# Antibody Fv mutants against an ASCH domain-containing protein

The target was an ASCH domain-containing protein from Candidatus Kaiserbacteria.

Target sequence: MATHNLGVKWFLLDSLRSGRKDLEIRVRGRYIDSIHEGDTIIFNGREQRRVKKISHFASFDSAVTGESVKRIAPGRSRNATISFLRELHGRQEQRGVVVFELEMLGPPMAETGG

Starting Fv, with heavy (HC) and light (LC) chains each numbered sequentially: VH: EVQLQQSGPELVQPGASVKISCKTSGYDFTKHSMHWVKQSHGKSLEWIGGILLVFDVISYKQSFKDKATLTVDKSSSTAYMELNSLTSEDSAVYYCATKGTSYWGQGTLVTVSA VL: DILLTQSPAILSVSPGERVSFSCRASQSVEDYLHWFQQRINGSPRLLIEYISELASGIPSRFSGSGSGTDFTLTINSVESEDIADYYCQQNLLDPWTFGSGTKLEIK

A model of the two together, with the target as the first chain:
């Protein structure tokens, strides 16, 4: 079980903190591929989540659906979310897409040891 | 061909305001972000802020929140930056950039007379 | 804010030499580290995106490497047209930030 640092855009932080955003979408790469189920992600140096499940997709079109967009970017449309991701990640989408399903860690004193 | 054409140089007095335009062509203006960058004489590049048009999100570097106002006119595919309350410290070349930072305007020189 | 520290401020080399530019981030920028060239009186020009991918039209003598917080731009055989300022930039988090730049001079 390992700990990783990821950055998330400020306009998604409220939904991440509330748990409405519980899917994080990335493109594959050396750093992203080192993250495994059961690992911890620290978002923006503060928000901790456990990786519950990892799903792989060929593209943002297949990963971002009418259902998953509500968990990736709550309140945003599917098409706008795909456009945002494509500008951010550029040709890196060609490597493949990864979706991390996130769960809250237990209370600080109740967290499982590592 | 992606093109960003900025308005011409400005010579202004302290305390005045200036509005710089960035007219775009050759791509879907509404699907991409627009960013503004300051470069003081002999200095590095400094991100001012950007508009993520697909989400209608505007981000500013904190030091520019009270200095710069970013707007767009979707019908003319033109982005604008207004700088208010100008001082000699605002004398710089200002760039617009789009599709991330893949395409840059030619720059607009702003000179605030002493 | 993610601080990008470039060193050295000035590199002075002879034509044909190999030169490397250093960029260090105050925290991980993942893969979202890019390099720009700016010639005198020119706009910034994208050289390398996502650490190591050459932008369109960029000569193969340019390469990038690194991970996480420590990044390097390399010119394997410097040419006179490479006289310019070089900047690293991250766009993982707002505000976007640029390094202070490294000026390349040719002896």
């Amino acid at each position: 079980m390992a700990t990783h640092n990821l950055g998330v855009k400020w306009f998604l932080l409220d939904s991440l903190r509330s748990g409405r955003k519980d899917l994080e979408i990335r493109v594959r790469g050396r750093y992203i591929d080192s993250i495994h189920e059961g690992d911890t992600i620290i978002f923006n140096g503060r928000e901790q989540r456990r990786v519950k499940k990892i799903s792989h997709f060929a593209s943002f079109d297949s990963a971002v659906t009418g259902e998953s967009v509500k968990r990736i970017a709550p309140g945003r449309s599917r098409n706008a979310t795909i456009s945002f991701l494509r500008e951010l990640h550029g040709r890196q989408e060609q490597r493949g897409v990864v979706v991390f399903e996130l769960e809250m860690l237990g209370p600080p004193m109740a967290e499982t040891g590592g | 061909e992606v093109q960003l054409q900025q308005s011409g140089p400005e010579l202004v007095q302290p305390g005045a305001s200036v509005k710089i335009s960035c007219k775009t062509s050759g791509y879907d203006f509404t699907k991409h972000s627009m960013h503004w960058v300051k470069q003081s004489h002999g200095k590095s590049l400094e991100w001012i802020g950007g508009i993520l048009l697909v989400f209608d999100v505007i981000s500013y570097k904190q030091s520019f929140k009270d200095k710069a106002t970013l707007t767009v006119d979707k019908s003319s595919s033109t982005a604008y930056m207004e700088l208010n309350s100008l001082t000699s410290e605002d004398s710089a070349v200002y760039y617009c950039a789009t599709k991330g930072t893949s395409y840059w305007g030619q720059g607009t020189l702003v000179t605030v007379s002493a | 804010d993610i601080l990008l520290t470039q060193s050295p401020a000035i590199l002075s080399v002879s034509p044909g030499e190999r030169v490397s530019f250093s960029c260090r981030a105050s925290q991980s920028v993942e893969d979202y580290l890019h390099w720009f060239q700016q010639r005198i009186n020119g706009s910034p020009r994208l050289l390398i995106e996502y650490i190591s991918e050459l932008a369109s039209g960029i000569p193969s003598r340019f390469s990038g490497s690194g991970s996480g917080t420590d990044f390097t731009l390399t010119i394997n055989s410097v040419e006179s047209e490479d006289i310019a300022d070089y900047y690293c930039q991250q766009n993982l988090l707002d505000p976007w930030t640029f390094g202070s730049g490294t000026k390349l001079e040719i002896k």

All structures were computed, and the binding changes reflect how each predicted interface scored rather than any measurement.

## 1. HC V57I/S59D

HC V57I/S59D left predicted binding about level with the starting design, which remained the incumbent. HC Ile57 lay against target Trp10 and Phe11 as valine had, and HC Asp59 preserved serine's hydrogen bond to Trp10. HC Phe55 lost its backbone hydrogen bond to target Arg76 without evident net cost.

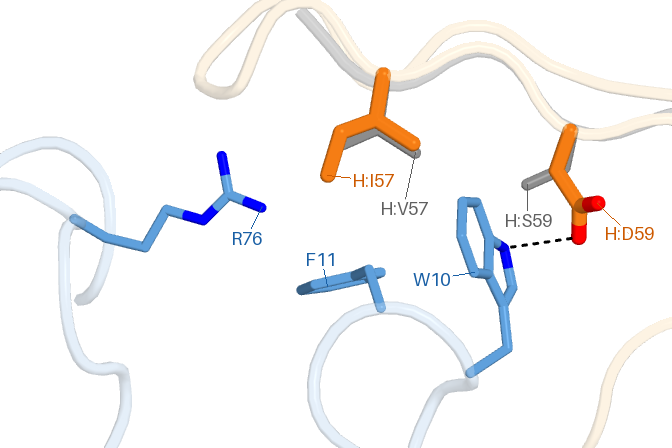
HC V57I/S59D near target Trp10, Phe11 and Arg76, with old side chains gray, new ones orange and target residues blue. Here and below, any dashes link polar atoms that lie close in one sampled model; only those that persist from model to model count as bonds in the text.

## 2. LC Y32H/E49W

LC Y32H/E49W was predicted to impair binding and was dropped. LC Tyr32 had covered target Leu88 and His89 and hydrogen-bonded to the latter, whereas histidine only grazed Leu88. In the framework, LC Trp49 touched target Gly90 but could not replace glutamate's salt bridge to Arg91. Nearby polar contacts with target Gly90, Gln92 and Arg95 also disappeared.

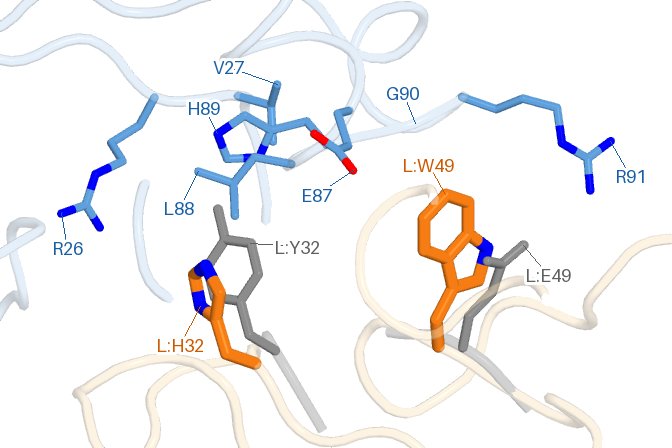
LC Y32H/E49W beside target Leu88, His89, Gly90 and Arg91.

## 3. LC Y32D/L93V

Predicted affinity fell sharply with LC Y32D/L93V, which was discarded. LC Asp32 made no stable contact, and LC Tyr50 lost its packing against target His89. A short, charged side chain probably suited this partly hydrophobic patch poorly. In CDR-L3, however, LC Val93 also traded leucine's contact with target Gly7 for Asn44, so the cause was not isolated.

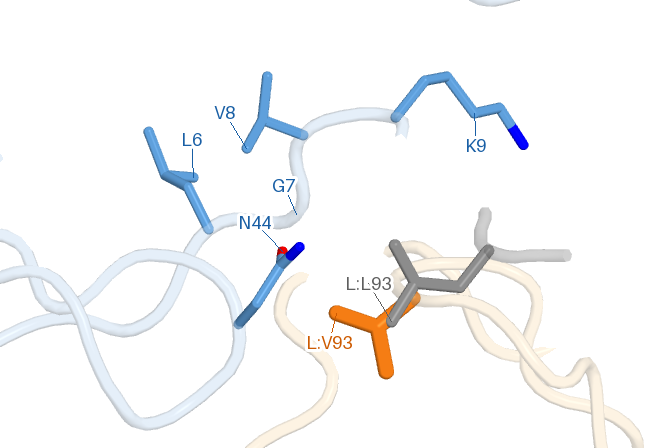
LC L93V with target Gly7, Asn44 and neighboring residues.

## 4. HC S33N/S59A

HC S33N/S59A scored below the incumbent and was set aside. In CDR-H1, HC Asn33 kept the backbone hydrogen bond to target Glu87 but lost the one from serine's hydroxyl. HC Ala59 touched target Trp10 without hydrogen-bonding to it, and LC Asp94 withdrew from that ring. New packing around Glu87 apparently did not compensate.

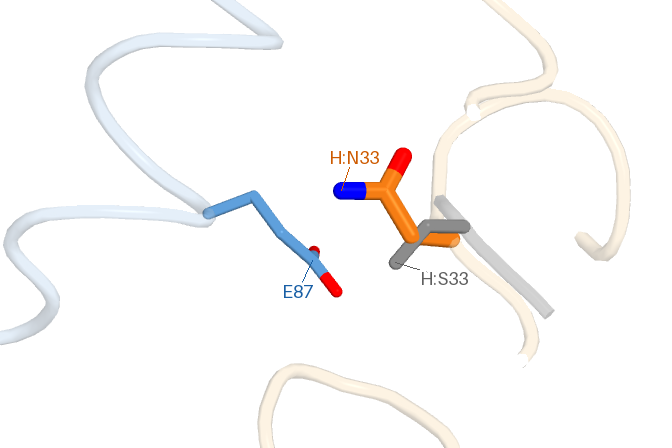
HC S33N next to target Glu87.

## 5. LC D31N/N91R

LC D31N/N91R was predicted to strengthen binding and became the incumbent. In CDR-L1, neutral LC Asn31 exchanged aspartate's salt bridge to target Arg95 for a hydrogen bond to Gln92. LC Arg91 retained the backbone hydrogen bond to target Lys9, while LC Tyr32 lost its hydrogen bond to target His89. These contacts did not readily explain the gain.

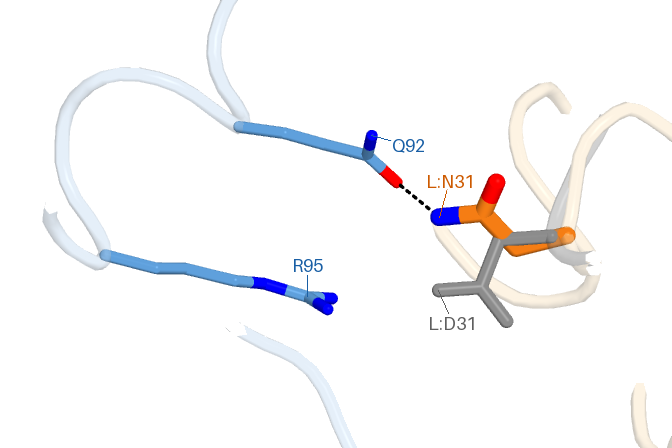
LC D31N with target Gln92 and Arg95.

## 6. HC V54P/LC L54S

Predicted affinity rose with HC V54P/LC L54S, and both replacements were carried forward. HC Val54 had rested on Ala80 and Phe84 of a target helix; proline rested on Ala80 and Ser83, and its ring may have stiffened CDR-H2. LC Ser54 only brushed target Arg91, to which leucine's backbone had hydrogen-bonded, and LC Glu53 lost a salt bridge to that arginine. Neither replacement was tested alone.

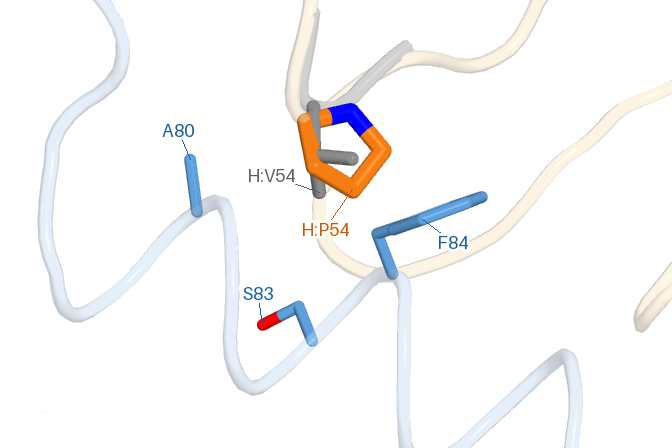
HC V54P against target Ala80, Ser83 and Phe84.

## 7. HC P54N/LC L92K

HC P54N/LC L92K was inferior by the score and was not kept. HC Asn54 hydrogen-bonded to target Ser83 but gave up proline's nonpolar packing. LC Lys92 reached target Leu6 as well as Gly7, yet the backbone hydrogen bonds from LC positions 91 and 92 to target Lys9 both vanished, as did LC Asp94's bond to target Trp10. Placing one lysine near another may have unsettled CDR-L3.

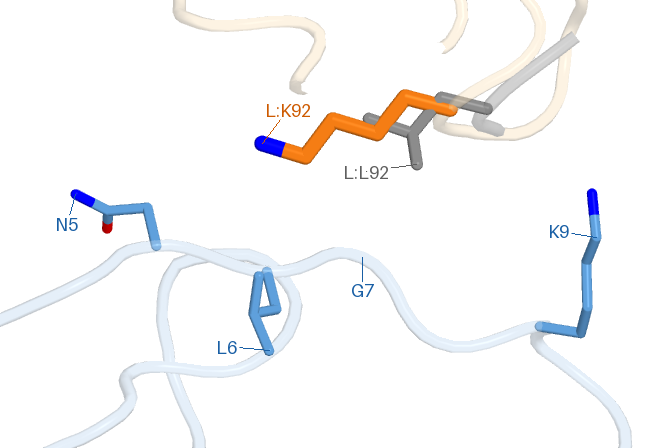
LC L92K alongside target Leu6, Gly7 and Lys9.

## 8. HC G100S/LC D94S

HC G100S/LC D94S scored about the same as the incumbent, which stood. In CDR-H3, HC Ser100 added hydrogen bonds to target Glu87 beyond glycine's backbone bond. LC Ser94 lost aspartate's hydrogen bond and packing with target Trp10, and LC Tyr50 lost packing with target Leu88 and Gly90. The gains and losses may have cancelled.

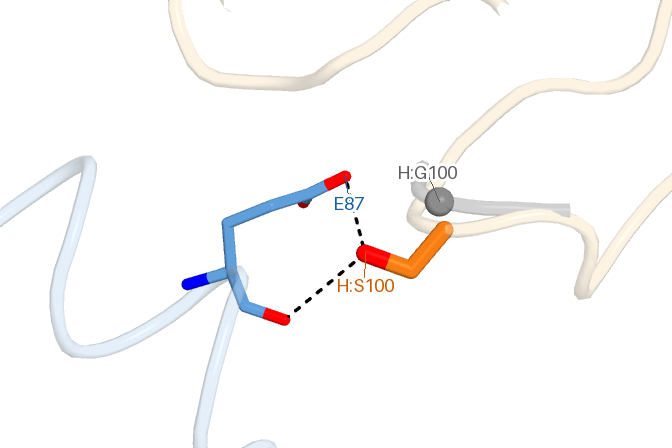
HC G100S beside target Glu87.

## 9. LC E30M/Y32T

LC E30M/Y32T was predicted to weaken binding and was rejected. LC Glu30 had formed a salt bridge with target Arg26 and a hydrogen bond with the Gly7 backbone; methionine offered only packing, against target Asn5, Leu6 and Tyr31. LC Thr32, lacking tyrosine's ring, no longer reached target Leu88 or His89.

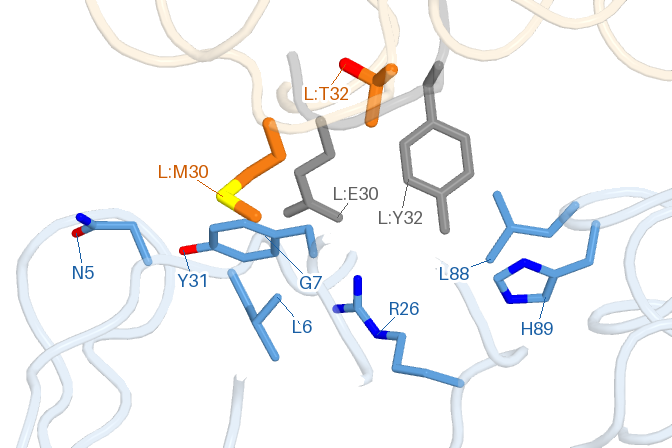
LC E30M/Y32T with target Leu6, Gly7, Arg26, Leu88 and His89.

## 10. HC S59L/LC L93F

Predicted affinity hardly moved with HC S59L/LC L93F, so the incumbent stayed. LC Phe93 settled against target Leu6 and Gly7, where leucine's contacts had been marginal, and LC Asp94 gained a salt bridge to target Lys9. HC Leu59 forfeited serine's hydrogen bond to target Trp10, and HC Val57 left Trp10 and Phe11, although HC Trp47 now touched Trp10.

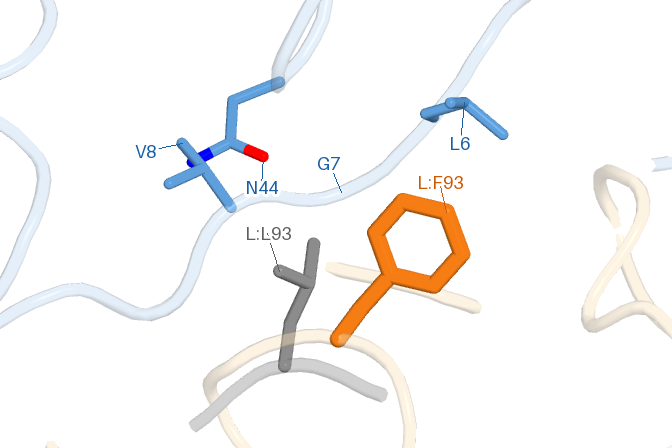
LC L93F near target Leu6, Gly7, Val8 and Asn44.

## 11. HC L52V/LC Y32H

HC L52V/LC Y32H scored on a par with the incumbent and was not adopted. HC Leu52 had contacted target Phe11 and Phe84, whereas the shorter valine just skimmed Phe84. LC His32 held target Leu88 but not His89. This tolerance suggested that E49W contributed to the decline in mutant 2, though the backgrounds differed.

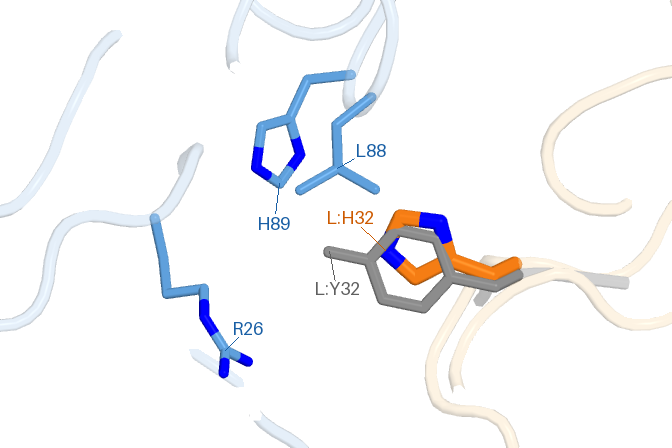
LC Y32H with target Arg26, Leu88 and His89.

## 12. LC S54I/D94N

LC S54I/D94N was predicted to impair binding, leaving the incumbent in place. LC Ile54 restored a backbone hydrogen bond to target Arg91. LC Asn94 still touched target Trp10, but both it and HC Ser59 lacked the earlier hydrogen bonds to that residue. This double loss may have outweighed the restored bond.

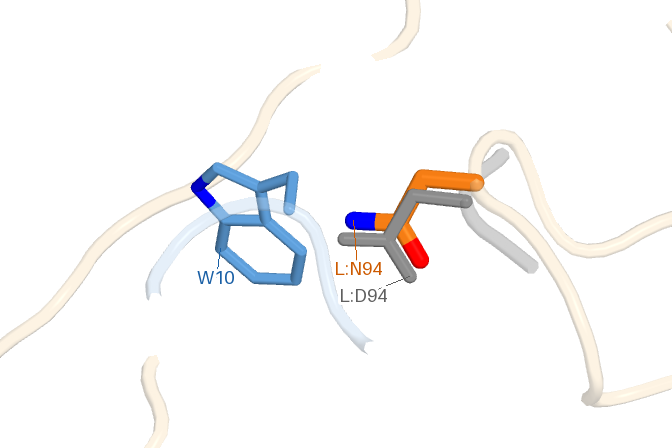
LC D94N next to target Trp10.

## 13. LC Y32F/W96F

LC Y32F/W96F was superior by the score and became the incumbent. LC Phe32 covered target Leu88 and His89 like tyrosine, shedding a hydroxyl that had not bonded to the target since mutant 5. LC Phe96, like tryptophan, scarcely reached target Lys9, and HC Gly100 lost its backbone hydrogen bond to target Glu87. No new contact accounted for the improvement.

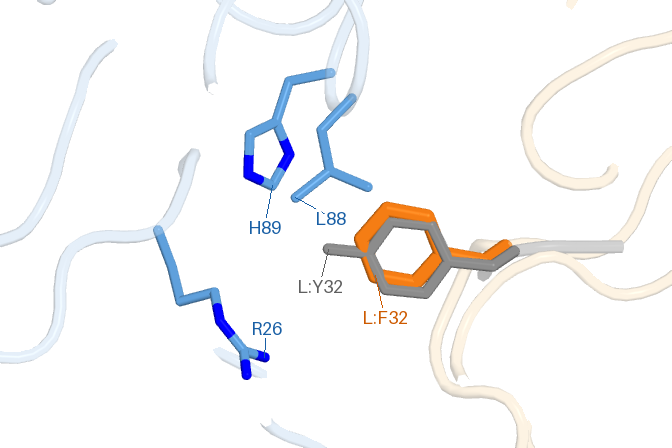
LC Y32F with target Arg26, Leu88 and His89.

## 14. HC G100S/LC D94E

HC G100S/LC D94E made little difference to predicted binding and was not retained. HC Ser100 again formed hydrogen bonds with target Glu87, which glycine now touched only lightly. The longer LC Glu94 abandoned target Trp10 for a salt bridge with Lys9. As in mutant 8, added Glu87 bonds may have balanced the lost Trp10 contact.

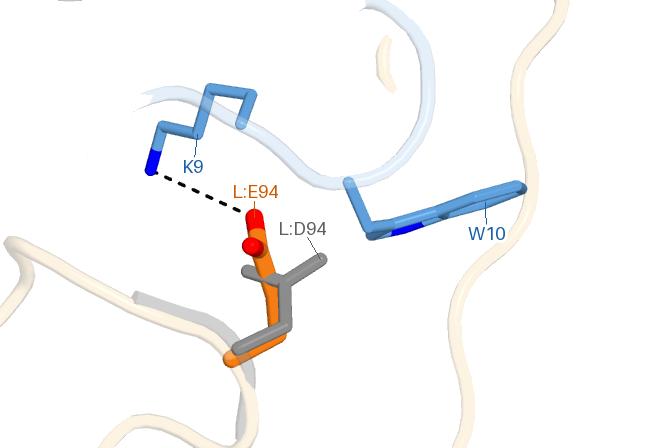
LC D94E with target Lys9 and Trp10.

## 15. HC L52Y/K99M

With HC L52Y/K99M, predicted affinity held steady and the incumbent was unchanged. HC Tyr52 kept leucine's contacts with target Phe11 and Phe84 and extended to Lys9, while LC Asp94 lost its hydrogen bond to target Trp10. HC Met99, like lysine, stayed at the fringe of target Glu87, so no salt bridge was sacrificed.

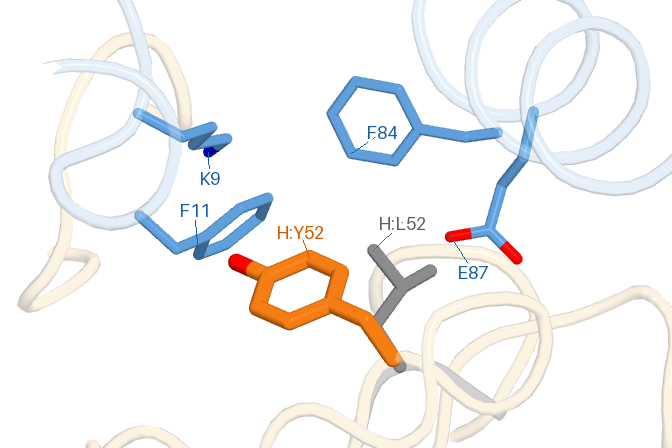
HC L52Y among target Lys9, Phe11, Phe84 and Glu87.

## 16. LC E30D/D94G

LC E30D/D94G scored below the incumbent and was discarded. LC Asp30 kept the salt bridge to target Arg26 but, being shorter than glutamate, missed Leu6 and the Gly7 backbone. LC Gly94 had no side chain to engage target Trp10. Either loss could have explained the decline.

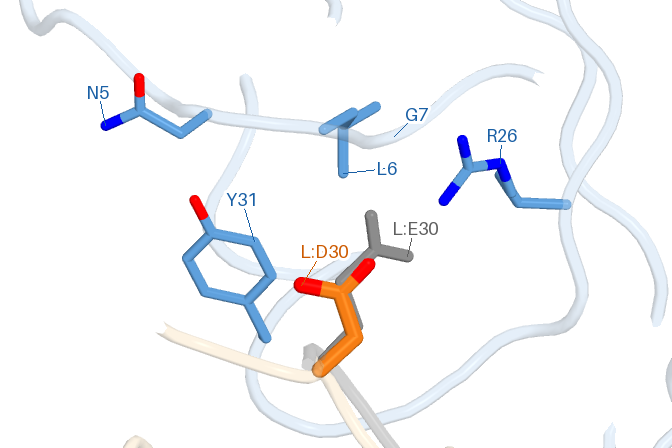
LC E30D with target Leu6, Gly7 and Arg26.

## Final design and target preferences

Mutant 13 was the best design, combining HC V54P with LC D31N/Y32F/L54S/N91R/W96F. It scored far above the start, and its interface was predicted with confidence.

Final sequence: VH: EVQLQQSGPELVQPGASVKISCKTSGYDFTKHSMHWVKQSHGKSLEWIGGILLPFDVISYKQSFKDKATLTVDKSSSTAYMELNSLTSEDSAVYYCATKGTSYWGQGTLVTVSA VL: DILLTQSPAILSVSPGERVSFSCRASQSVENFLHWFQQRINGSPRLLIEYISESASGIPSRFSGSGSGTDFTLTINSVESEDIADYYCQQRLLDPFTFGSGTKLEIK

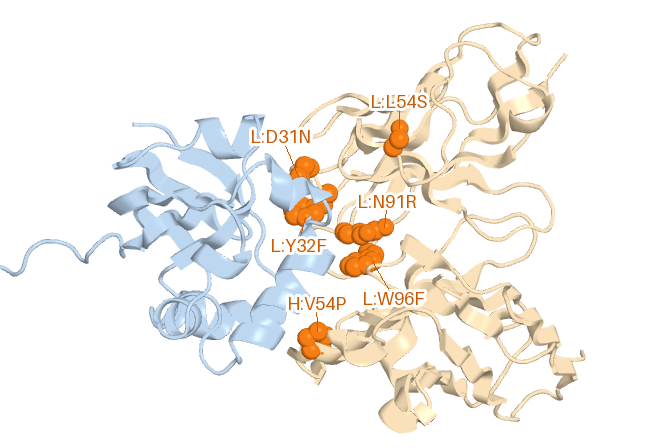
The final complex, with the target pale blue, the Fv pale orange and side chains that differ from the start as orange spheres.

Because replacements came in pairs, preferences at single positions were inferences. The predictions favored a hydrophobic CDR-H2 over target Trp10, Phe11 and the Ala80 to Phe84 helix, built from HC Leu52, Pro54, Phe55 and Val57, with some latitude in size at positions 52 and 57. Polar anchors came from HC Ser33 at target Glu87, HC Ser59 and LC Asp94 at target Trp10, and the backbone of LC Arg91 and Leu92 at target Lys9.

Over target Leu88 and His89, the predictions favored an aromatic ring at LC position 32, with phenylalanine in the best design, alongside LC Tyr50. They also favored glutamates at LC positions 30 and 49, facing target Arg26 and Arg91, while neutral LC Asn31 sufficed near target Gln92.

The predictions argued against mutants with small polar residues at LC position 32, a shortened or neutral LC position 30, a disrupted CDR-L3 backbone contact with target Lys9, or loss of both hydrogen bonds to target Trp10. Extra contacts alone did not reliably raise predicted affinity.